# Fitting a nanobody to a helical surface

The surface this nanobody covers is mostly helical, with exposed leucines set among polar and charged side chains. It belongs to a PCI domain-containing protein from Candidatus Lokiarchaeota archaeon.

Target: MNIEEFIKQLNKAQDLMSQEKYKEAIVLLEELKEIDKETNLNYNLTHRLYQLSSNCQSLYNQKIILMHINEISKNSTSLTLQKLNQILKDEFKINLEEKILVREIELLILRGLLSCRIEDNKILF

Starting nanobody: QVQLVESGGGSVQAGGSLRLSCAASGKTNGIQYMGWFRQAPGKEREGVAALEATFLLTYYADSVKGRFTVSLDNAKNTVYLQMNSLKPEDTALYYCAALDDNGGDDDDDSSKLYWGQGTQVTVSA

This is the structural model for those sequences.
């Protein structure tokens, strides 16, 4: 794969992300990571690839978190970060550091998808 | 430490346009996302539009899609909200938010949301 085609595939992954097709984007980005290991075409392309992959994984995590928070908020006024992280691990095999979980929740708030706040390691609805 | 200053609010007739600005200052090197929220009297704060600064990914509330456009001037650390085809239901206090991945406090590497003071938008019938 040449540089032009590699850029085209990165653009395709970004377009999939804009359509909220995160699982498809992750598959493509993982394929591109394997190609990059063998070809190592360009440091800037490698950097863009890993930034885009990180962003895409974050958006996927946010989708899953939002689904669970919406369900829990029906029956509770709060939820500890540790409890939420345990649910993500047990049910979705998503293993996050607590600071990363906080970041995902803050992004959901910033995106207007979640109406809560975080205080003292608790999410308050 | 990040300070956010909004400007561009005012009064306009329905169907009119306004452009809001939010300038970020201080330790801005960790800002990865900026967004706009609004709150009408007696209602919950809602997200309006947000922008991811690295890949320029944009997010919009359904109620404003096609009418509002968020954009970024990286040289000025300023995010804009172009509001077209304004309706009376768009009347609210609009405020800027930014997510700083460097934690916001000097000794904390967790992310933090920063909020502006807000700018009033009033749309008369």
């Amino acid at each position: 794969m040449n540089i032009e085609e590699f850029i085209k595939q990165l653009n395709k992954a970004q377009d999939l992300m804009s359509q909220e097709k995160y699982k498809e984007a992750i598959v493509l980005l993982e394929e591109l990571k394997e190609i990059d290991k063998e070809t190592n075409l360009n440091y800037n392309l490698t950097h863009r690839l890993y930034q885009l992959s990180s962003n895409c994984q974050s958006l996927y995590n946010q989708k899953i978190i939002l689904m669970h928070i919406n369900e829990i908020s029906k029956n509770s006024t709060s939820l500890t970060l540790q409890k939420l992280n345990q649910i993500l691990k047990d049910e979705f095999k998503i293993n996050l550091e607590e600071k990363i979980l906080v970041r995902e929740i803050e992004l959901l708030i910033l995106r207007g998808l979640l109406s809560c706040r975080i205080e003292d390691n608790k999410i308050l609805f | 430490q990040v300070q956010l200053v909004e400007s561009g609010g005012g009064s306009v007739q329905a169907g009119g346009s306004l452009r809001l600005s939010c300038a970020a200052s201080g330790k801005t090197n960790g800002i990865q996302y900026m967004g706009w929220f609004r709150q009408a009297p007696g209602k919950e704060r809602e997200g309006v539009a947000a922008l991811e600064a690295t890949f320029l990914l944009t997010y919009y509330a359904d109620s404003v899609k096609g009418r509002f456009t968020v954009s970024l001037d990286n040289a000025k650390n300023t995010v804009y909200l172009q509001m077209n085809s304004l309706k009376p239901e768009d009347t609210a206090l609009y405020y800027c938010a930014a997510l700083d991945d460097n934690g916001g406090d000097d000794d904390d590497d967790s992310s933090k949301l920063y909020w502006g003071q807000g700018t009033q938008v009033t749309v008369s019938a």

All structures and binding outcomes here are predictions, with no affinity measurements behind them. Residues are numbered sequentially along each chain, not by an antibody scheme. Each step mutates the binder, starting from the best design so far, and is judged against that design.

## Step 1: Leu113→Val

Problem: What does Leu113→Val do in CDR3?

Solution: The variant is expected to be a much weaker binder and is dropped. Leu113 rests against target Glu106, whereas the valine variant cannot be placed reliably on the target. The shorter side chain may lack the necessary reach.

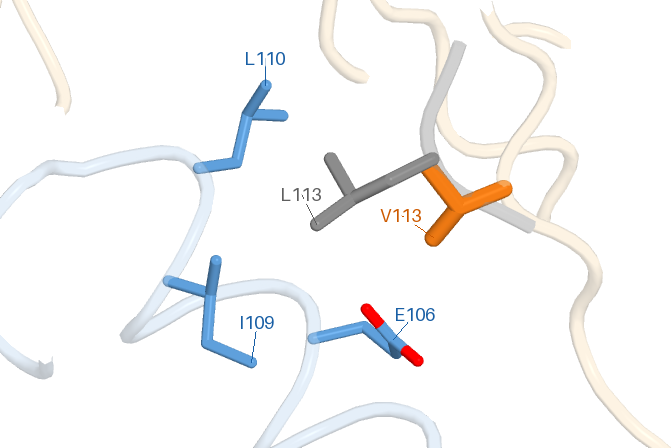
Leu113→Val, with the old side chain gray, the new one orange, and target Glu106, Ile109 and Leu110 blue. Here and below, any dashes link polar atoms that lie close in one sampled model; the description keeps to bonds found in a majority of the models.

## Step 2: Tyr33→His

Problem: How does Tyr33→His fare in CDR1?

Solution: A much stronger binder is expected, and His33 is kept. Both rings lie against target Leu107 and Leu110, while binder Phe37 and Ala50 lose contact with target Ile109 and Leu110, respectively. The smaller ring may fit better, but the contacts do not explain the gain.

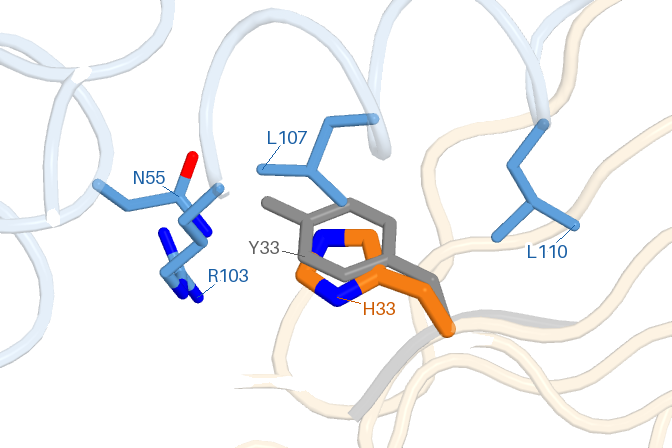
Tyr33→His beside target Leu107 and Leu110.

## Step 3: His33→Asp, Asp101→Glu, Ser111→Gly

Problem: What if His33→Asp joins Asp101→Glu and Ser111→Gly in CDR3?

Solution: This design is expected to be a much weaker binder and is discarded. Asp33 retains target Leu107 but loses Leu110, and Glu101 preserves the salt bridge to target Arg103. Gly111 gives up serine's hydrogen bond to target Glu106. Both that loss and a charge beside leucines could hurt.

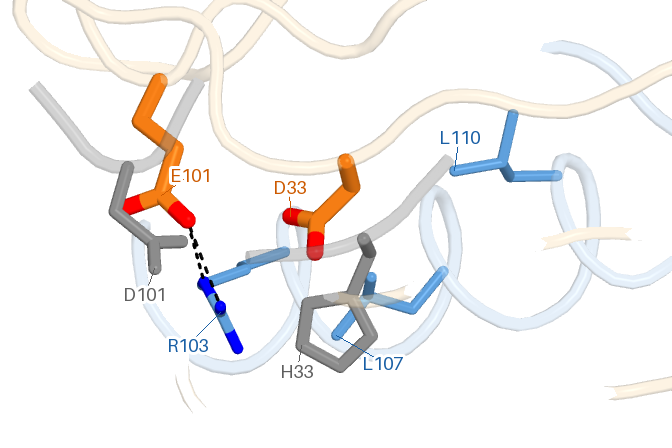
His33→Asp and Asp101→Glu with target Arg103, Leu107 and Leu110.

## Step 4: Asp108→Pro, Asp109→Glu, Ser110→Gln

Problem: What follows from Asp108→Pro, Asp109→Glu and Ser110→Gln in CDR3?

Solution: The result is expected to be a stronger binder, and all three carry forward. Gln110 settles against target Lys99, which serine only grazes, while position 109 loses its salt bridge to that lysine. Position 108 makes no lasting contact either way, though proline may stiffen the loop. No single mutation can be credited.

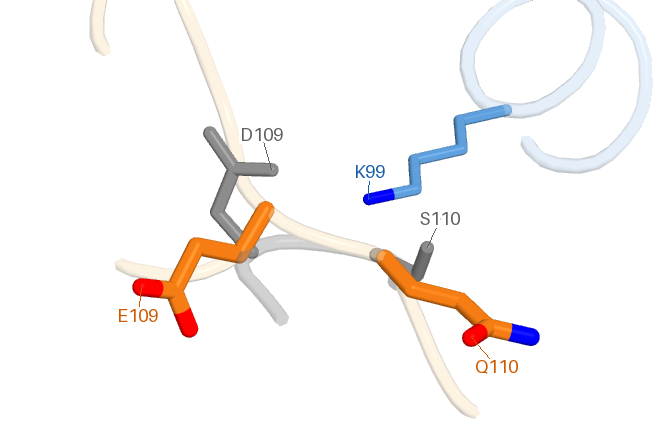
Ser110→Gln and Asp109→Glu with target Lys99.

## Step 5: Leu57→Val, Leu99→Tyr

Problem: How do Leu57→Val in CDR2 and Leu99→Tyr in CDR3 combine?

Solution: They are expected to give a weaker binder, so neither stays. Val57 loses faint contacts with target Asn55 and Leu59. Tyr99 touches target Arg103 as well as Glu106 and Leu107, but binder Ser111 stops packing against that arginine and Gln110 leaves target Lys99. The ring may crowd its own loop.

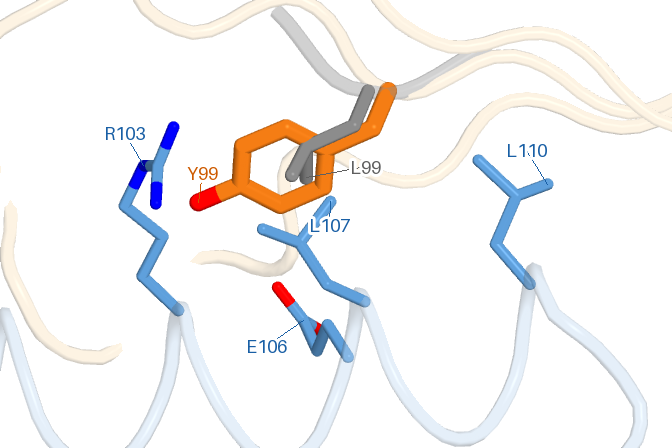
Leu99→Tyr among target Arg103, Glu106 and Leu107.

## Step 6: Thr54→Ile, Phe55→Leu, Ser111→Pro

Problem: What comes of Thr54→Ile and Phe55→Leu in CDR2, together with Ser111→Pro?

Solution: A weaker binder is expected, and the set is dropped. Ile54 moves against target Gln51, and Leu55 retains target Gln51, Leu52 and Asn55. Pro111 meets target Lys99, Val102 and Arg103 but has no hydroxyl to bond with Glu106, a loss that may outweigh the added packing.

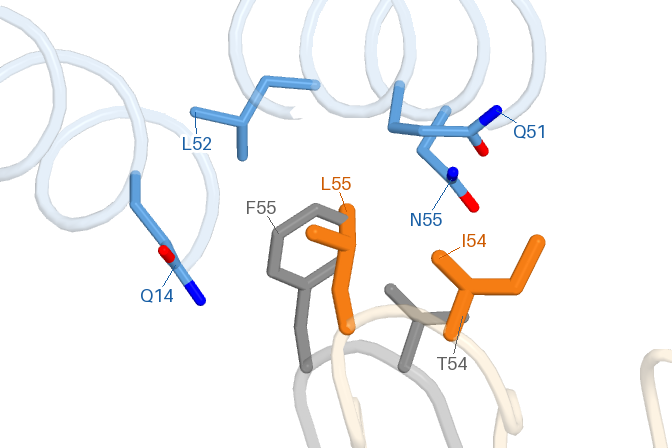
Phe55→Leu and Thr54→Ile near target Gln51, Leu52 and Asn55.

## Step 7: Ala97→Phe, Leu99→Tyr, Ser111→Arg

Problem: How does CDR3 respond to Ala97→Phe, Leu99→Tyr and Ser111→Arg?

Solution: The variant is expected to be a much weaker binder and is set aside. The original residues sit by target Arg103, Glu106, Leu107 and Leu110. With all three enlarged, no dependable bound arrangement emerges, so crowding is only a plausible cause.

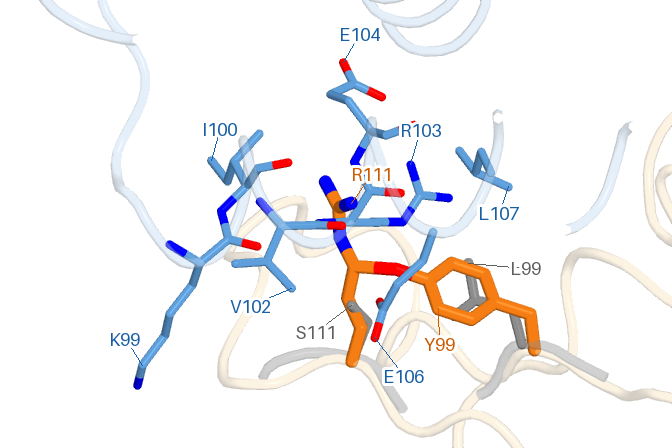
Leu99→Tyr and Ser111→Arg, laid onto the earlier design's pose, near target Arg103, Glu106 and Leu107.

## Step 8: Phe55→Tyr

Problem: What does the added hydroxyl of Phe55→Tyr do?

Solution: It is expected to make a weaker binder, so Phe55 stays. Tyrosine retains target Gln51 and Leu52 and hydrogen-bonds to the Leu52 backbone, but loses Asn55. The new bond may not repay the cost of taking a hydroxyl out of water.

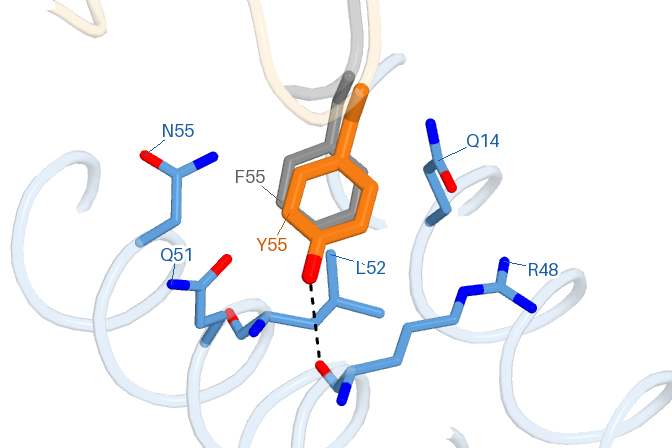
Phe55→Tyr with target Gln51, Leu52 and Asn55.

## Step 9: Thr54→Leu

Problem: How does Thr54→Leu affect the design?

Solution: The expectation is a weaker binder, and Thr54 remains. Leucine presses against target Gln51, which threonine only brushes. A greasy side chain may be a poor partner for this polar residue, even with closer contact.

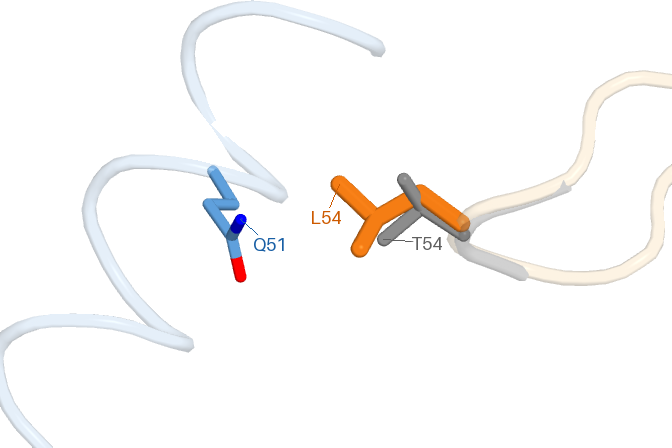
Thr54→Leu beside target Gln51.

## Step 10: Ser111→Thr

Problem: What does the extra methyl group of Ser111→Thr change?

Solution: The design is expected to be a much weaker binder, so serine stays. Threonine still touches target Arg103 but loses the hydrogen bond to Glu106, and binder Gln110 leaves target Lys99. The methyl may turn the hydroxyl away, suggesting that this bond needs precise geometry.

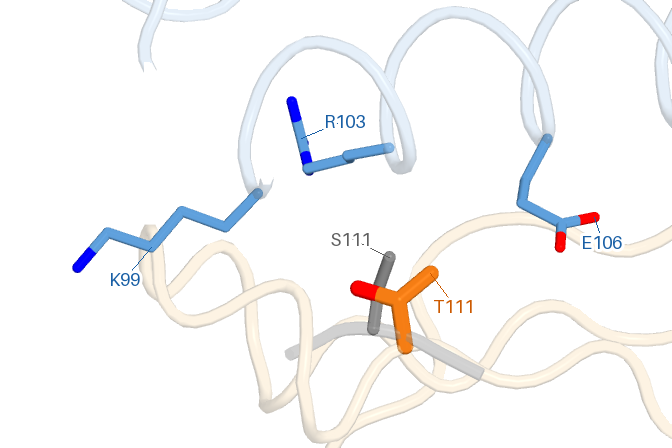
Ser111→Thr with target Lys99, Arg103 and Glu106.

## Step 11: Leu57→Ile, Tyr59→His, Lys112→Arg

Problem: What happens with Leu57→Ile and Tyr59→His in CDR2, plus Lys112→Arg in CDR3?

Solution: A much weaker binder is expected, and none is kept. Positions 57 and 112 still only skim the target. His59 keeps tyrosine's contact with target Arg111 and adds a hydrogen bond. However, binder Gln110 and Ser111 lose their packing against target Lys99 and Arg103, which may cost more.

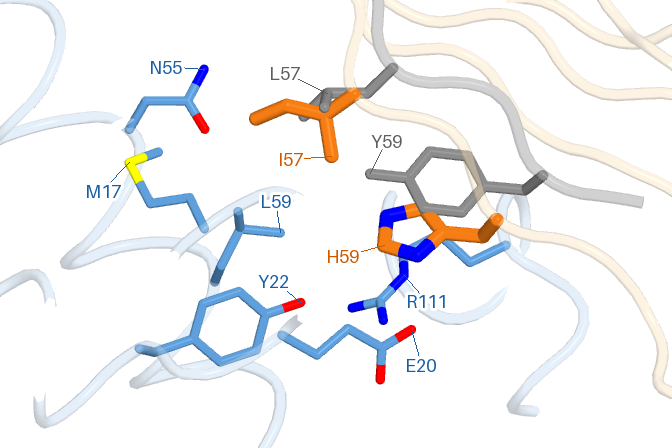
Tyr59→His and Leu57→Ile near target Met17, Asn55, Leu59 and Arg111.

## Step 12: Glu52→Tyr, Asp101→Asn, Ser111→Arg

Problem: Where does Glu52→Tyr in CDR2 lead when combined with Asp101→Asn and Ser111→Arg?

Solution: The combination is expected to be a much weaker binder and is discarded. Tyr52 reaches target Leu59, Gln62 and Arg111, but the nanobody shifts and its His33 leaves target Leu110. Asn101 trades the salt bridge to target Arg103 for a hydrogen bond, and binder Arg111 meets target Lys99 instead of bonding to Glu106. Those polar pairings probably help position the binder.

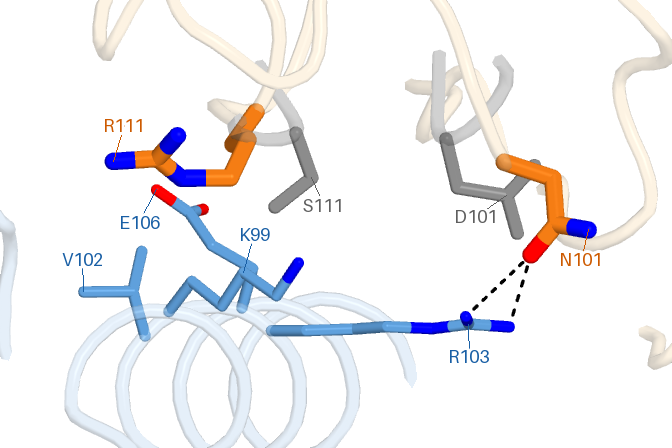
Ser111→Arg and Asp101→Asn with target Lys99, Arg103 and Glu106.

## Step 13: Leu57→Phe, Lys112→Arg, Leu113→Val

Problem: How do Leu57→Phe, Lys112→Arg and Leu113→Val fare together?

Solution: They are expected to yield a weaker binder and are dropped. Phe57 reaches target Gln14, Met17 and Ser18, and Arg112 gains a backbone hydrogen bond with target Glu106. Val113 retains that glutamate but loses target Ile109 and Leu110. Step 1 points to valine as the likely liability.

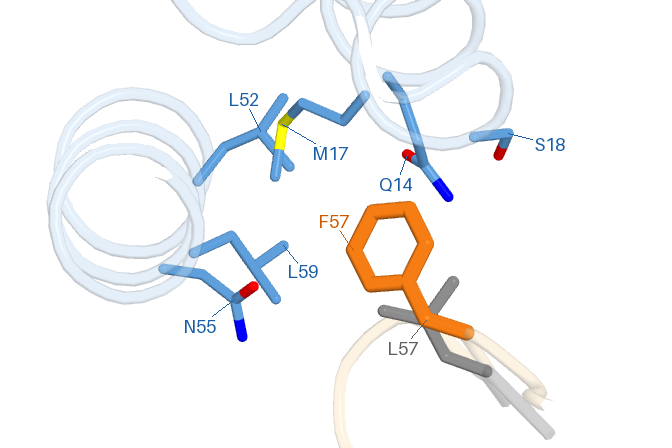
Leu57→Phe near target Gln14, Met17 and Ser18.

## Step 14: Tyr59→Ala

Problem: What is the effect of Tyr59→Ala?

Solution: A much weaker binder is expected, so Tyr59 stays. Its ring lies against target Arg111, which alanine scarcely reaches, and binder Gln110 also loses target Lys99. Contacts gained elsewhere apparently cannot replace a broad aromatic face against arginine.

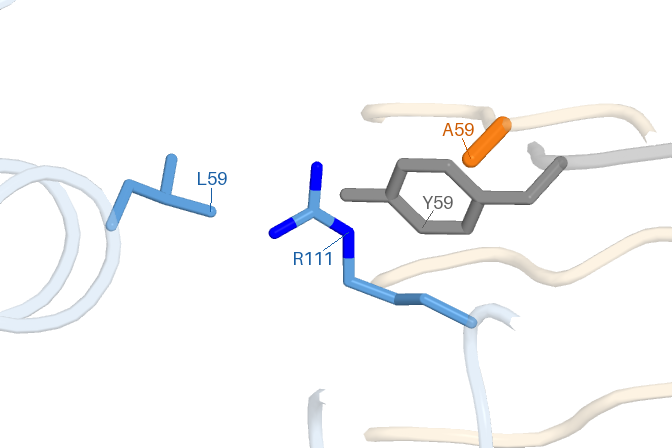
Tyr59→Ala with target Leu59 and Arg111.

## Step 15: Ala97→Met

Problem: What does Ala97→Met do at the base of CDR3?

Solution: This variant is expected to be a much weaker binder and is set aside. Alanine lightly touches target Leu110, while methionine leaves the binder's placement uncertain. As in step 7, there may be too little room for a large side chain.

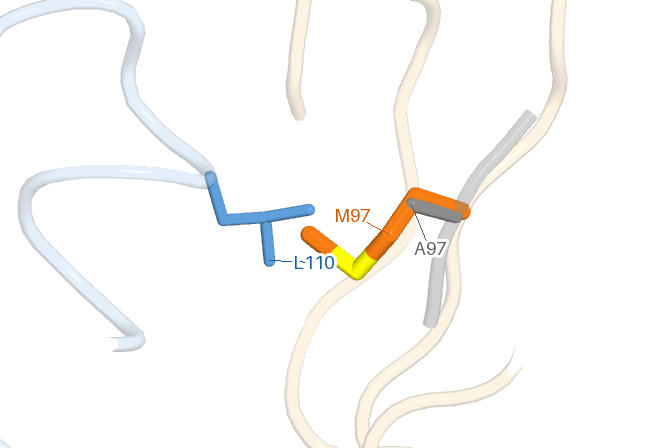
Ala97→Met, laid onto the earlier design's pose, beside target Leu110.

## Step 16: Leu57→Phe, Glu109→Lys

Problem: What results from pairing Leu57→Phe with Glu109→Lys?

Solution: The design is expected to be a stronger binder, and both are kept. Where leucine only grazes the surface, Phe57 nestles against target Gln14, Met17 and Leu52. Binder Phe55 gains packing and a backbone hydrogen bond with target Gln14. Lys109 brushes target Lys99, whereas glutamate has no steady partner. The contacts suggest that the ring fills spare space, but neither mutation is tested alone.

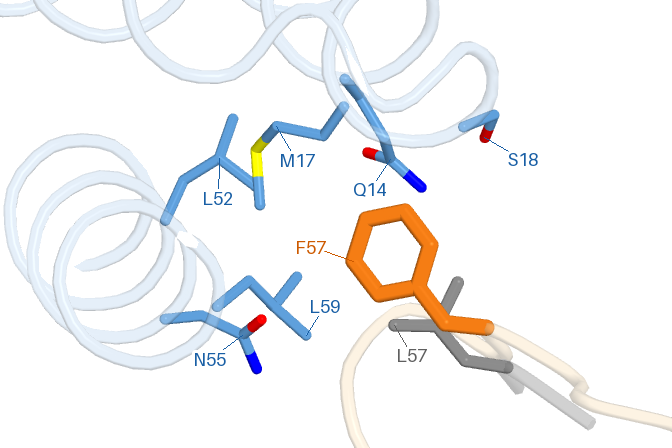
Leu57→Phe among target Gln14, Met17 and Leu52.

## The resulting design

The best design overall carries Tyr33→His, Leu57→Phe, Asp108→Pro, Asp109→Lys (by way of glutamate) and Ser110→Gln. It is expected to be a much stronger binder than the starting nanobody, and its interface is modelled with confidence.

Final sequence: QVQLVESGGGSVQAGGSLRLSCAASGKTNGIQHMGWFRQAPGKEREGVAALEATFLFTYYADSVKGRFTVSLDNAKNTVYLQMNSLKPEDTALYYCAALDDNGGDDDPKQSKLYWGQGTQVTVSA

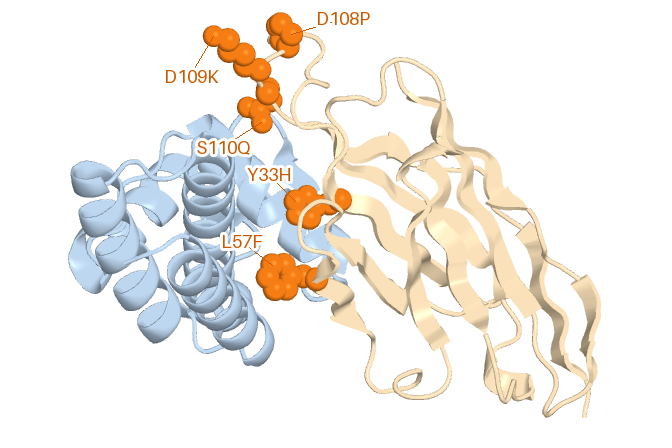
The final complex, with the target pale blue, the binder pale orange and side chains that differ from the start as orange spheres.

## What this target wants from a binder

Around target Leu107, Ile109 and Leu110, the predictions favor a close cover of binder His33, Phe37, Leu99 and Leu113. Histidine outperforms tyrosine at 33, position 113 seems to need leucine's reach, and position 97 does best left small.

In CDR2 they favor aromatic rings: Phe55 and Phe57 around target Gln14 and Leu52, and Tyr59 against target Arg111.

Along the charged stretch, they favor binder Ser111 hydrogen-bonded to target Glu106, and Asp101 paired with target Arg103. Binder Asp107 forms a salt bridge with target Lys99, while binder Gln110 rests alongside it.

The predictions argue against replacing Ser111, enlarging Ala97, trimming Tyr59 or Leu113, adding a hydroxyl to Phe55, or making Thr54 greasy. Several variants gain a contact or hydrogen bond and are still expected to be weaker binders, so each addition has to be weighed against what it disturbs.